A binder for this site on the LpdD-like chaperone-like domain-containing protein from Clostridia has to handle two kinds of chemistry at once. Strands and helices present aliphatic and aromatic side chains, which favor burial, while among and beside them lie charged residues that are costly to take out of water.

Target sequence: MGGIKNMTEQWTPKTLHLEIPLSFSSLHLQLQFVGEDLSVLVYGGEHAHIGCTVLSIPRPSLTDSQKTSCTSSVLNVTGHKDEIICRYLSEVITCKYNRTTVCSGGFHCDNLNSEQIQEIVDAVKTSCIDLFKEKGE

Starting nanobody (VHH): QVQLVETGGGLVQPGGSLRLSCTASGFTSSYYLRTWYRQAPGKQRELVAVISRSGRLLNYTDSVRGRFTISRDNTKNMVYLQMNSLKPEDTAVYYCNVLFNLSWGQGTQVTVSS

Predicted complex (target, then binder):
């Protein structure tokens, strides 16, 4: 006779890991699904660290209630670059998929120059578009 | 709702190859990150491979790296998994999915035995 379906296997969070190449290093994205919510860890460089944490919660847009906007809470530990990375990832995912998202981490190397910092920011933005946006957007 | 159909499984000997295909329909959706998972008897479903919309970002679980290749044809809305140098440990039901979809297709059985 048939038994009860094993529910515990369906509750294991799914984890995806992606590498974003840079000319001088790599960034790593770890996406962990918590039910319908997403936890994102971004890291790379000489020493992995938590430079920023951004929690984004979906809200109807103030200018168009048919579109999703978000409200973010930001906890900074270190410099501005890590906030840019974490906020961008968290907010794009939240606004696109209407789901609570948290993004934590950062990229750390000593002596980054401004071109390397811009490359990191651009790579995160380009990869986020490739991963999460629809065709023609 | 997304509907997922996996095909291409079968019985092969160790060292053999198979190519799995995934069709997805019911896509009104903005979901472009595509995945392959597998589930062996008595084990949890595990990630095998992932590919971004352009194909530029991808990854594999360590046990299949170098042997399996994920690819996609966006004009046909198809995702593939080329599996080479198959081992008995690759025996599982293989599933494709898209980001944030919590429902699964029927999967396709891959059996590697001598």
């Amino acid at each position: 006779m048939g038994g009860i379906k094993n529910m515990t296997e369906q509750w294991t969070p799914k984890t995806l890991h992606l590498e974003i190449p840079l000319s001088f290093s790599s960034l790593h994205l770890q996406l962990q699904f918590v039910g319908e919510d997403l936890s994102v860890l971004v890291y790379g460089g000489e020493h992995a660290h938590i430079g920023c944490t951004v929690l984004s919660i979906p809200r109807p847009s103030l200018t168009d209630s048919q579109k999703t906007s978000c409200t973010s809470s930001v906890l900074n530990v270190t410099g501005h670059k890590d906030e840019i990375i974490c906020r961008y990832l968290s907010e794009v995912i939240t606004c696109k998929y209407n789901r609570t998202t948290v993004c934590s981490g950062g990229f750390h190397c000593d002596n980054l120059n401004s071109e390397q910092i811009q490359e990191i920011v651009d790579a995160v933005k380009t990869s986020c578009i490739d991963l999460f946006k629809e065709k023609g957007e | 709702q997304v509907q997922l159909v996996e095909t291409g499984g079968g019985l092969v000997q160790p060292g053999g190859s198979l190519r799995l295909s995934c069709t997805a329909s019911g896509f009104t959706s903005s979901y472009y990150l595509r995945t392959w998972y597998r589930q062996a008897p008595g084990k949890q479903r595990e990630l095998v491979a992932v590919i971004s919309r352009s194909g530029r970002l991808l990854n594999y679980t360590d046990s299949v790296r170098g042997r399996f290749t994920i690819s996609r044809d966006n004009t046909k809305n198809m995702v593939y998994l080329q599996m080479n140098s198959l081992k008995p440990e690759d025996t599982a039901v293989y599933y494709c999915n898209v980001l944030f979809n919590l429902s699964w297709g029927q999967g396709t059985q891959v059996t590697v035995s001598s």

All structures and outcomes here are computed rather than measured, with each change in binding reflecting how a predictive model rates that variant's interface. Numbering is sequential along each chain and follows no antibody scheme. Mutations are always in the nanobody, and each design is compared with the reference, the best design so far, which is initially the starting sequence.

Leu33→Ile + Arg53→Ser + Ser54→Arg + Leu57→Thr is computed to be strongly unfavorable. In the reference, Leu33 of CDR1 and Leu57 of CDR2 rest against target Leu131, while Arg53 and Ser54 hydrogen-bond to target Asp130. The mutant cannot be placed reliably on the target, and none of the four mutations can be blamed individually.

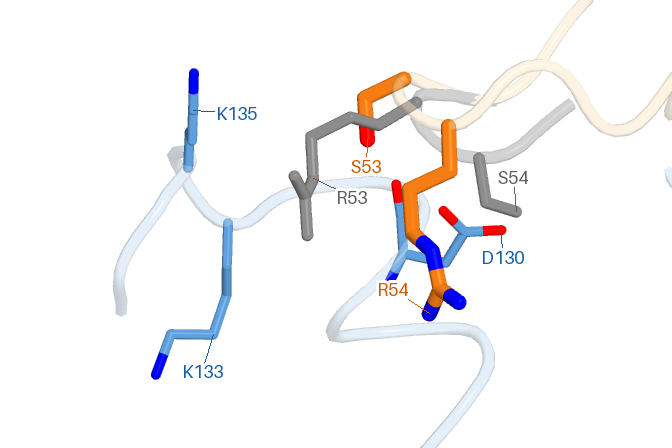
Arg53→Ser and Ser54→Arg are overlaid on the reference pose, with old side chains in gray, new ones in orange and target Asp130, Lys133 and Lys135 in blue. Throughout, dashed lines are the polar contacts of just the one model drawn; the discussion ignores those that don't recur across predictions.

Phe100→Met, in CDR3, comes out far behind in the prediction. The phenyl ring sits among target Phe33, Leu38, Ile93, Tyr97 and Arg99, and with methionine no dependable binding mode emerges. A flexible chain, although hydrophobic, probably cannot replace a flat ring in this aromatic-rich patch.

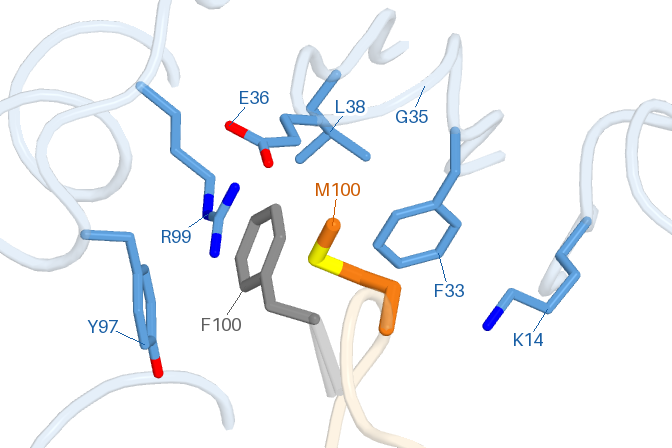
Phe100→Met is overlaid on the reference pose near target Phe33, Leu38, Tyr97 and Arg99.

Tyr32→His leaves the modelled interaction about as strong as before, so the reference stays. Either ring at this CDR1 position lies against target Glu134, which suggests little preference between them. Framework Tyr37 loses its contact with target Lys14 at no evident cost.

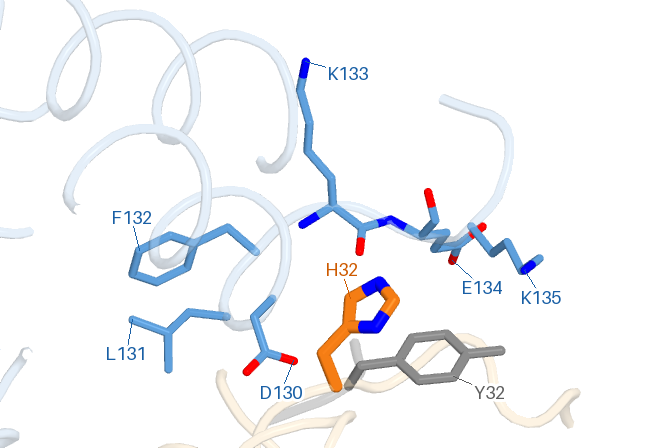
Tyr32→His is shown beside the target stretch from Asp130 to Lys135.

Ser30→Leu + Tyr32→Gly + Arg53→Ala + Leu99→Phe outperforms the reference in silico. In CDR3, Phe99 keeps the leucine's contacts with target Phe33, Tyr97 and Phe132 and also reaches target Leu16 and Leu31. Positions 30 and 32 let go of target Glu134, but nearby Tyr31 now meets target Lys135, and Leu33 pairs its backbone with that of target Leu131. Ala53 gives up the arginine's contact with target Lys135 and adds a hydrogen bond from its backbone to target Asp130.

Both fuller hydrophobic burial and closer backbone pairing could contribute, and this design cannot separate them. All four mutations carry forward.

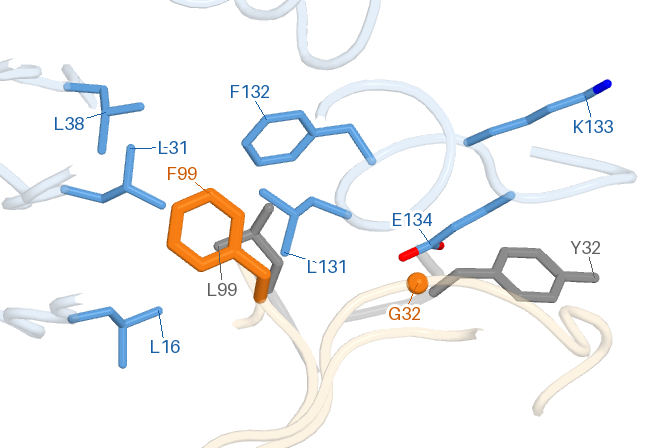
Leu99→Phe and Tyr32→Gly are shown with target Leu16, Leu31, Leu131, Phe132 and Glu134.

Asn101→Glu is predicted to stabilize the complex and joins the reference. This CDR3 asparagine has no consistent partner, whereas Glu101 hydrogen-bonds through its backbone to target Lys14. Nanobody Asn97 and Phe99 also engage that lysine, although Phe99 leaves target Tyr97. The negative charge may help draw the lysine toward the loop, but no salt bridge appears.

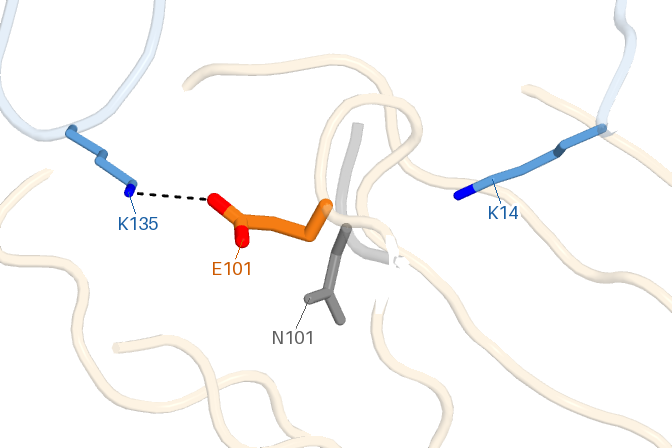
Asn101→Glu is shown with target Lys14 and Lys135.

With Leu30→Asp, the modelled interaction gets stronger, and this design becomes the reference. Leucine makes no lasting contact, and aspartate only grazes target Tyr97 and Lys133. Elsewhere, Tyr31 gains a backbone pairing with target Lys133, Val50 reaches target Leu16 and Phe100 reaches target Ile93. An acid plausibly suits the lysine-bearing target loop better than an unused hydrophobic group, though its own contacts explain little.

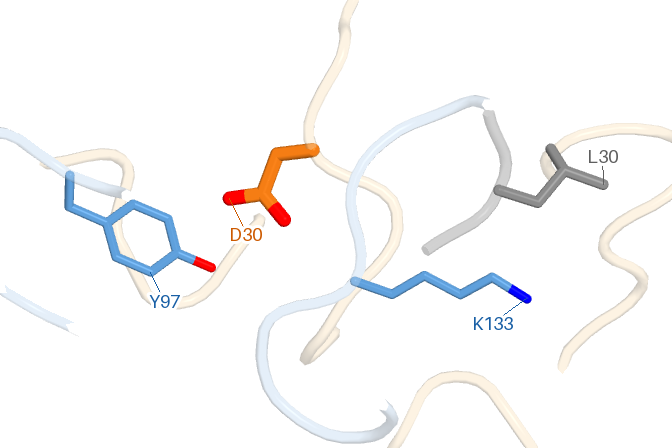
Leu30→Asp is shown near target Tyr97 and Lys133, with the old binder overlaid on the new pose.

Phe99→Leu underperforms in silico by a wide margin. Phenylalanine touches target Lys14, Leu16, Leu31 and Phe33, and its backbone hydrogen-bonds to that lysine. Leucine reaches only target Phe33 and Phe132. This reversal isolates one of the four earlier mutations and suggests that the larger ring is needed to span the target's strand surface. Phe99 stays.

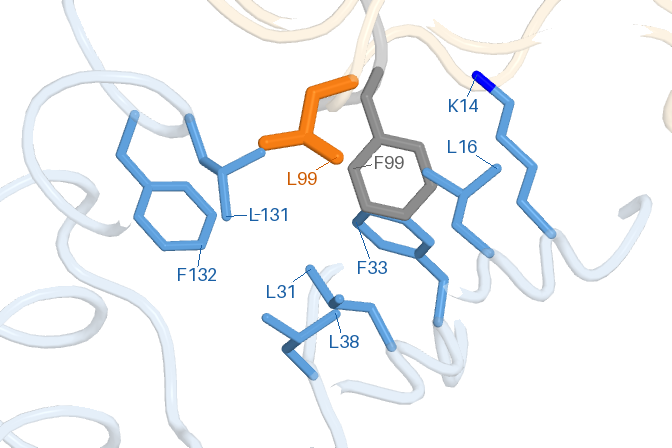
Phe99→Leu is shown among target Lys14, Leu16, Leu31, Phe33 and Phe132.

Ser29→Thr + Tyr31→His + Leu33→Gly + Leu58→Ile is predicted to destabilize the complex severely. Positions 29 and 31 lose their backbone pairing with target Lys135 and Lys133, respectively, and Gly32 loses its own. Gly33 keeps the main-chain bond to target Leu131 but has no side chain to lay against it, while position 58 is marginal either way. A loosened CDR1 is a likely cause, though no single mutation can be held responsible.

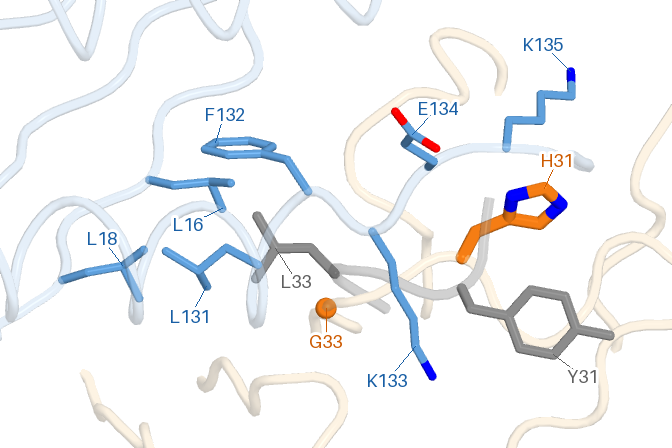
Leu33→Gly and Tyr31→His are shown with target Leu16, Leu18, Leu131, Lys133 and Lys135.

Leu102→Met makes the modelled interaction much weaker. This CDR3 leucine contacts target Phe33 and Glu36, and methionine retains only the former. Phe100 also loses its backbone hydrogen bond to target Arg99, and Phe99 no longer leans on target Lys14. Leucine's branched shape may help seat the neighboring loop residues.

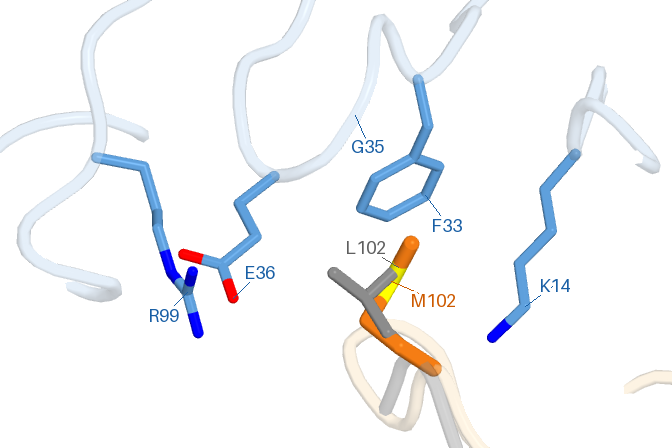
Leu102→Met is shown with target Lys14, Phe33, Glu36 and Arg99.

Asp30→Leu + Leu57→Asn + Asn59→Arg + Phe100→Leu comes out far behind in the prediction, with no trustworthy arrangement of the complex. In the reference, Leu57 covers target Leu131, Asn59 hydrogen-bonds to the backbone of target His17, and Phe100 fills the aromatic patch. Earlier single mutations make positions 30 and 100 reasonable suspects, but the share of each is unknown.

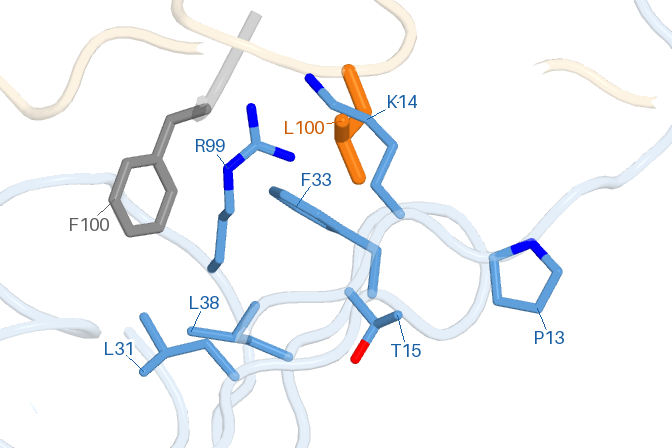
Phe100→Leu is overlaid on the reference pose near target Leu31, Phe33, Leu38 and Arg99.

Ser52→Thr is computed to be highly unfavorable. Serine in this CDR2 position both hydrogen-bonds to target Asp130 and fits closely against it, and threonine keeps only the bond. Leu57 comes off target Leu131, and Phe100 comes off target Phe33 and Ile93. The added methyl group may crowd a tight spot enough to shift the whole nanobody.

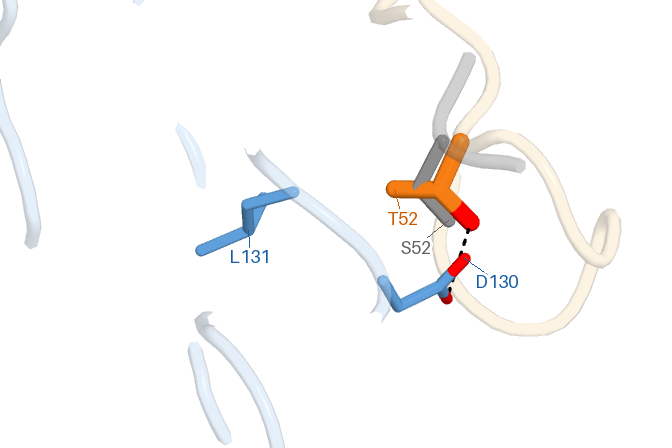
Ser52→Thr is shown beside target Asp130 and Leu131.

With Gly32→Tyr, the modelled interaction gets far weaker. Glycine pairs its backbone with target Lys133. Tyrosine instead reaches target Tyr97, and the main-chain bonds from Ser29, Tyr31 and Leu33 disappear as well. The lack of a side chain probably lets CDR1 lie close along the target. That would also fit the earlier tie between tyrosine and histidine, since both are bulky.

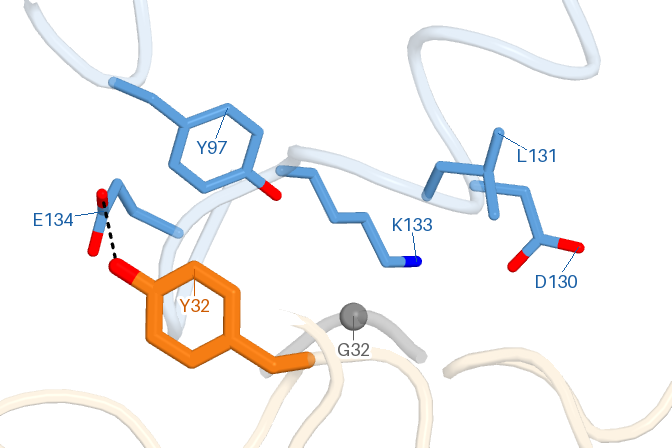
Gly32→Tyr is shown with target Tyr97, Leu131, Lys133 and Glu134.

Asp30→Gln + Arg56→Ile + Phe100→Tyr + Leu102→Ile greatly underperforms in silico. Tyr100 still touches target Tyr97 and bonds through its backbone to target Arg99, but loses target Phe33, Leu38, Ile93 and Phe132. Ile102 merely brushes target Gly35, Gln30 finds no stable partner, and position 56 remains peripheral. A hydroxyl may be hard to bury in the hydrophobic patch, although the other mutations confound that reading.

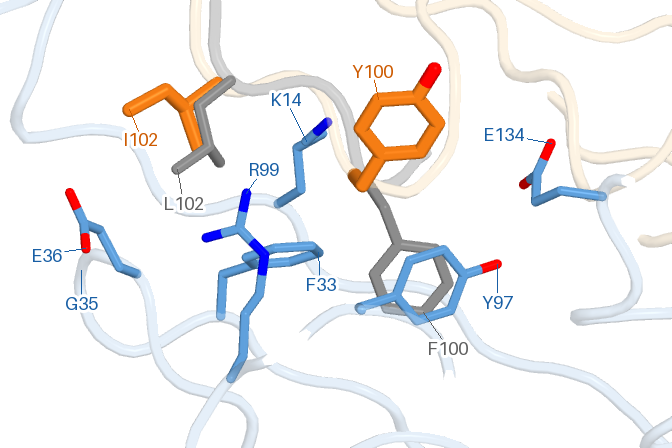
Phe100→Tyr and Leu102→Ile are shown with target Phe33, Gly35, Glu36, Tyr97 and Arg99.

Ser54→Tyr is predicted to destabilize the complex greatly. Serine hydrogen-bonds to target Asp130 through both backbone and side chain. Tyrosine keeps the backbone bond and lies against target Asp130 and Lys133, while Ser29 and Tyr31 lose their main-chain pairing. The added surface apparently does not repay the lost hydrogen bonds.

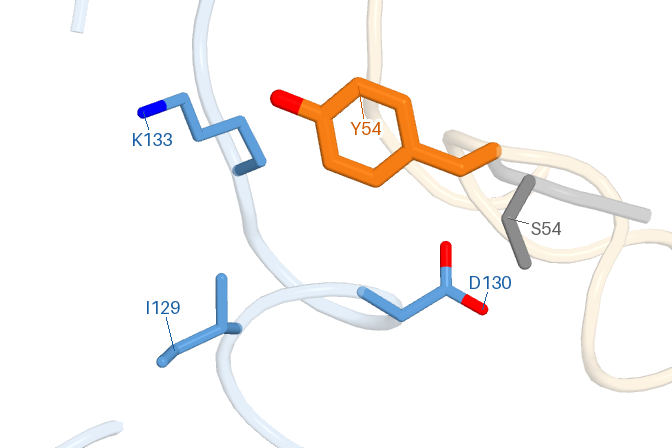
Ser54→Tyr is shown beside target Ile129, Asp130 and Lys133.

Ser52→Arg falls far behind the reference in the prediction. Serine nestles against target Asp130, whereas the arginine variant has no reliable placement from which to read contacts. Taken with the threonine result, this suggests that the position has too little room for a larger residue, even one whose charge complements the aspartate.

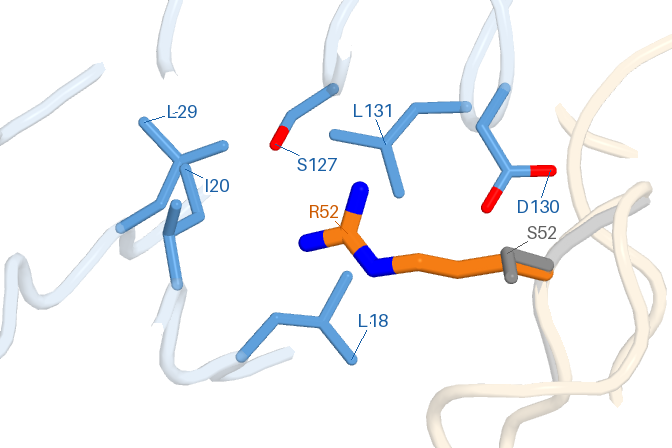
Ser52→Arg is overlaid on the reference pose near target Ser127, Asp130 and Leu131.

The best design overall is the reference established by Leu30→Asp. Relative to the start, it carries Ser30→Asp + Tyr32→Gly + Arg53→Ala + Leu99→Phe + Asn101→Glu, and it comes out far ahead in the prediction, with a confidently modelled interface.

Final sequence: QVQLVETGGGLVQPGGSLRLSCTASGFTSDYGLRTWYRQAPGKQRELVAVISASGRLLNYTDSVRGRFTISRDNTKNMVYLQMNSLKPEDTAVYYCNVFFELSWGQGTQVTVSS

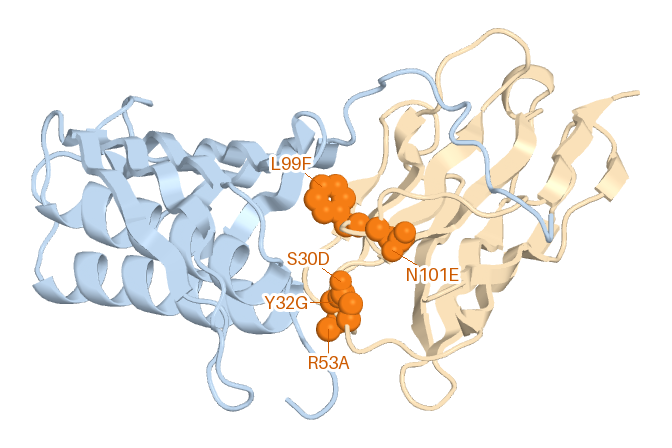
The final complex is shown with the target in pale blue, the nanobody in pale orange and the side chains that differ from the start as orange spheres.

Against this target, the predictions favor a hydrophobic CDR3, with Phe99 over target Leu16, Leu31 and Phe33, Phe100 among target Phe33, Leu38, Ile93, Tyr97 and Phe132, and Leu102 alongside. They favor a CDR1 that pairs its backbone with target Leu131, Lys133 and Lys135, with glycine at position 32, and a CDR2 that offers target Asp130 the small hydroxyl side chains of Ser52 and Ser54. Acidic residues at positions 30 and 101, near target lysines, are also preferred. Nanobody Leu33, Ala53, Leu57 and Asn59 contribute contacts, but their individual importance is untested.

The predictions disfavor added bulk at positions 32, 52 and 54, nonaromatic replacements for either CDR3 phenylalanine, and methionine at position 102. Where the fit is close, even one extra methyl group can carry a large computed cost.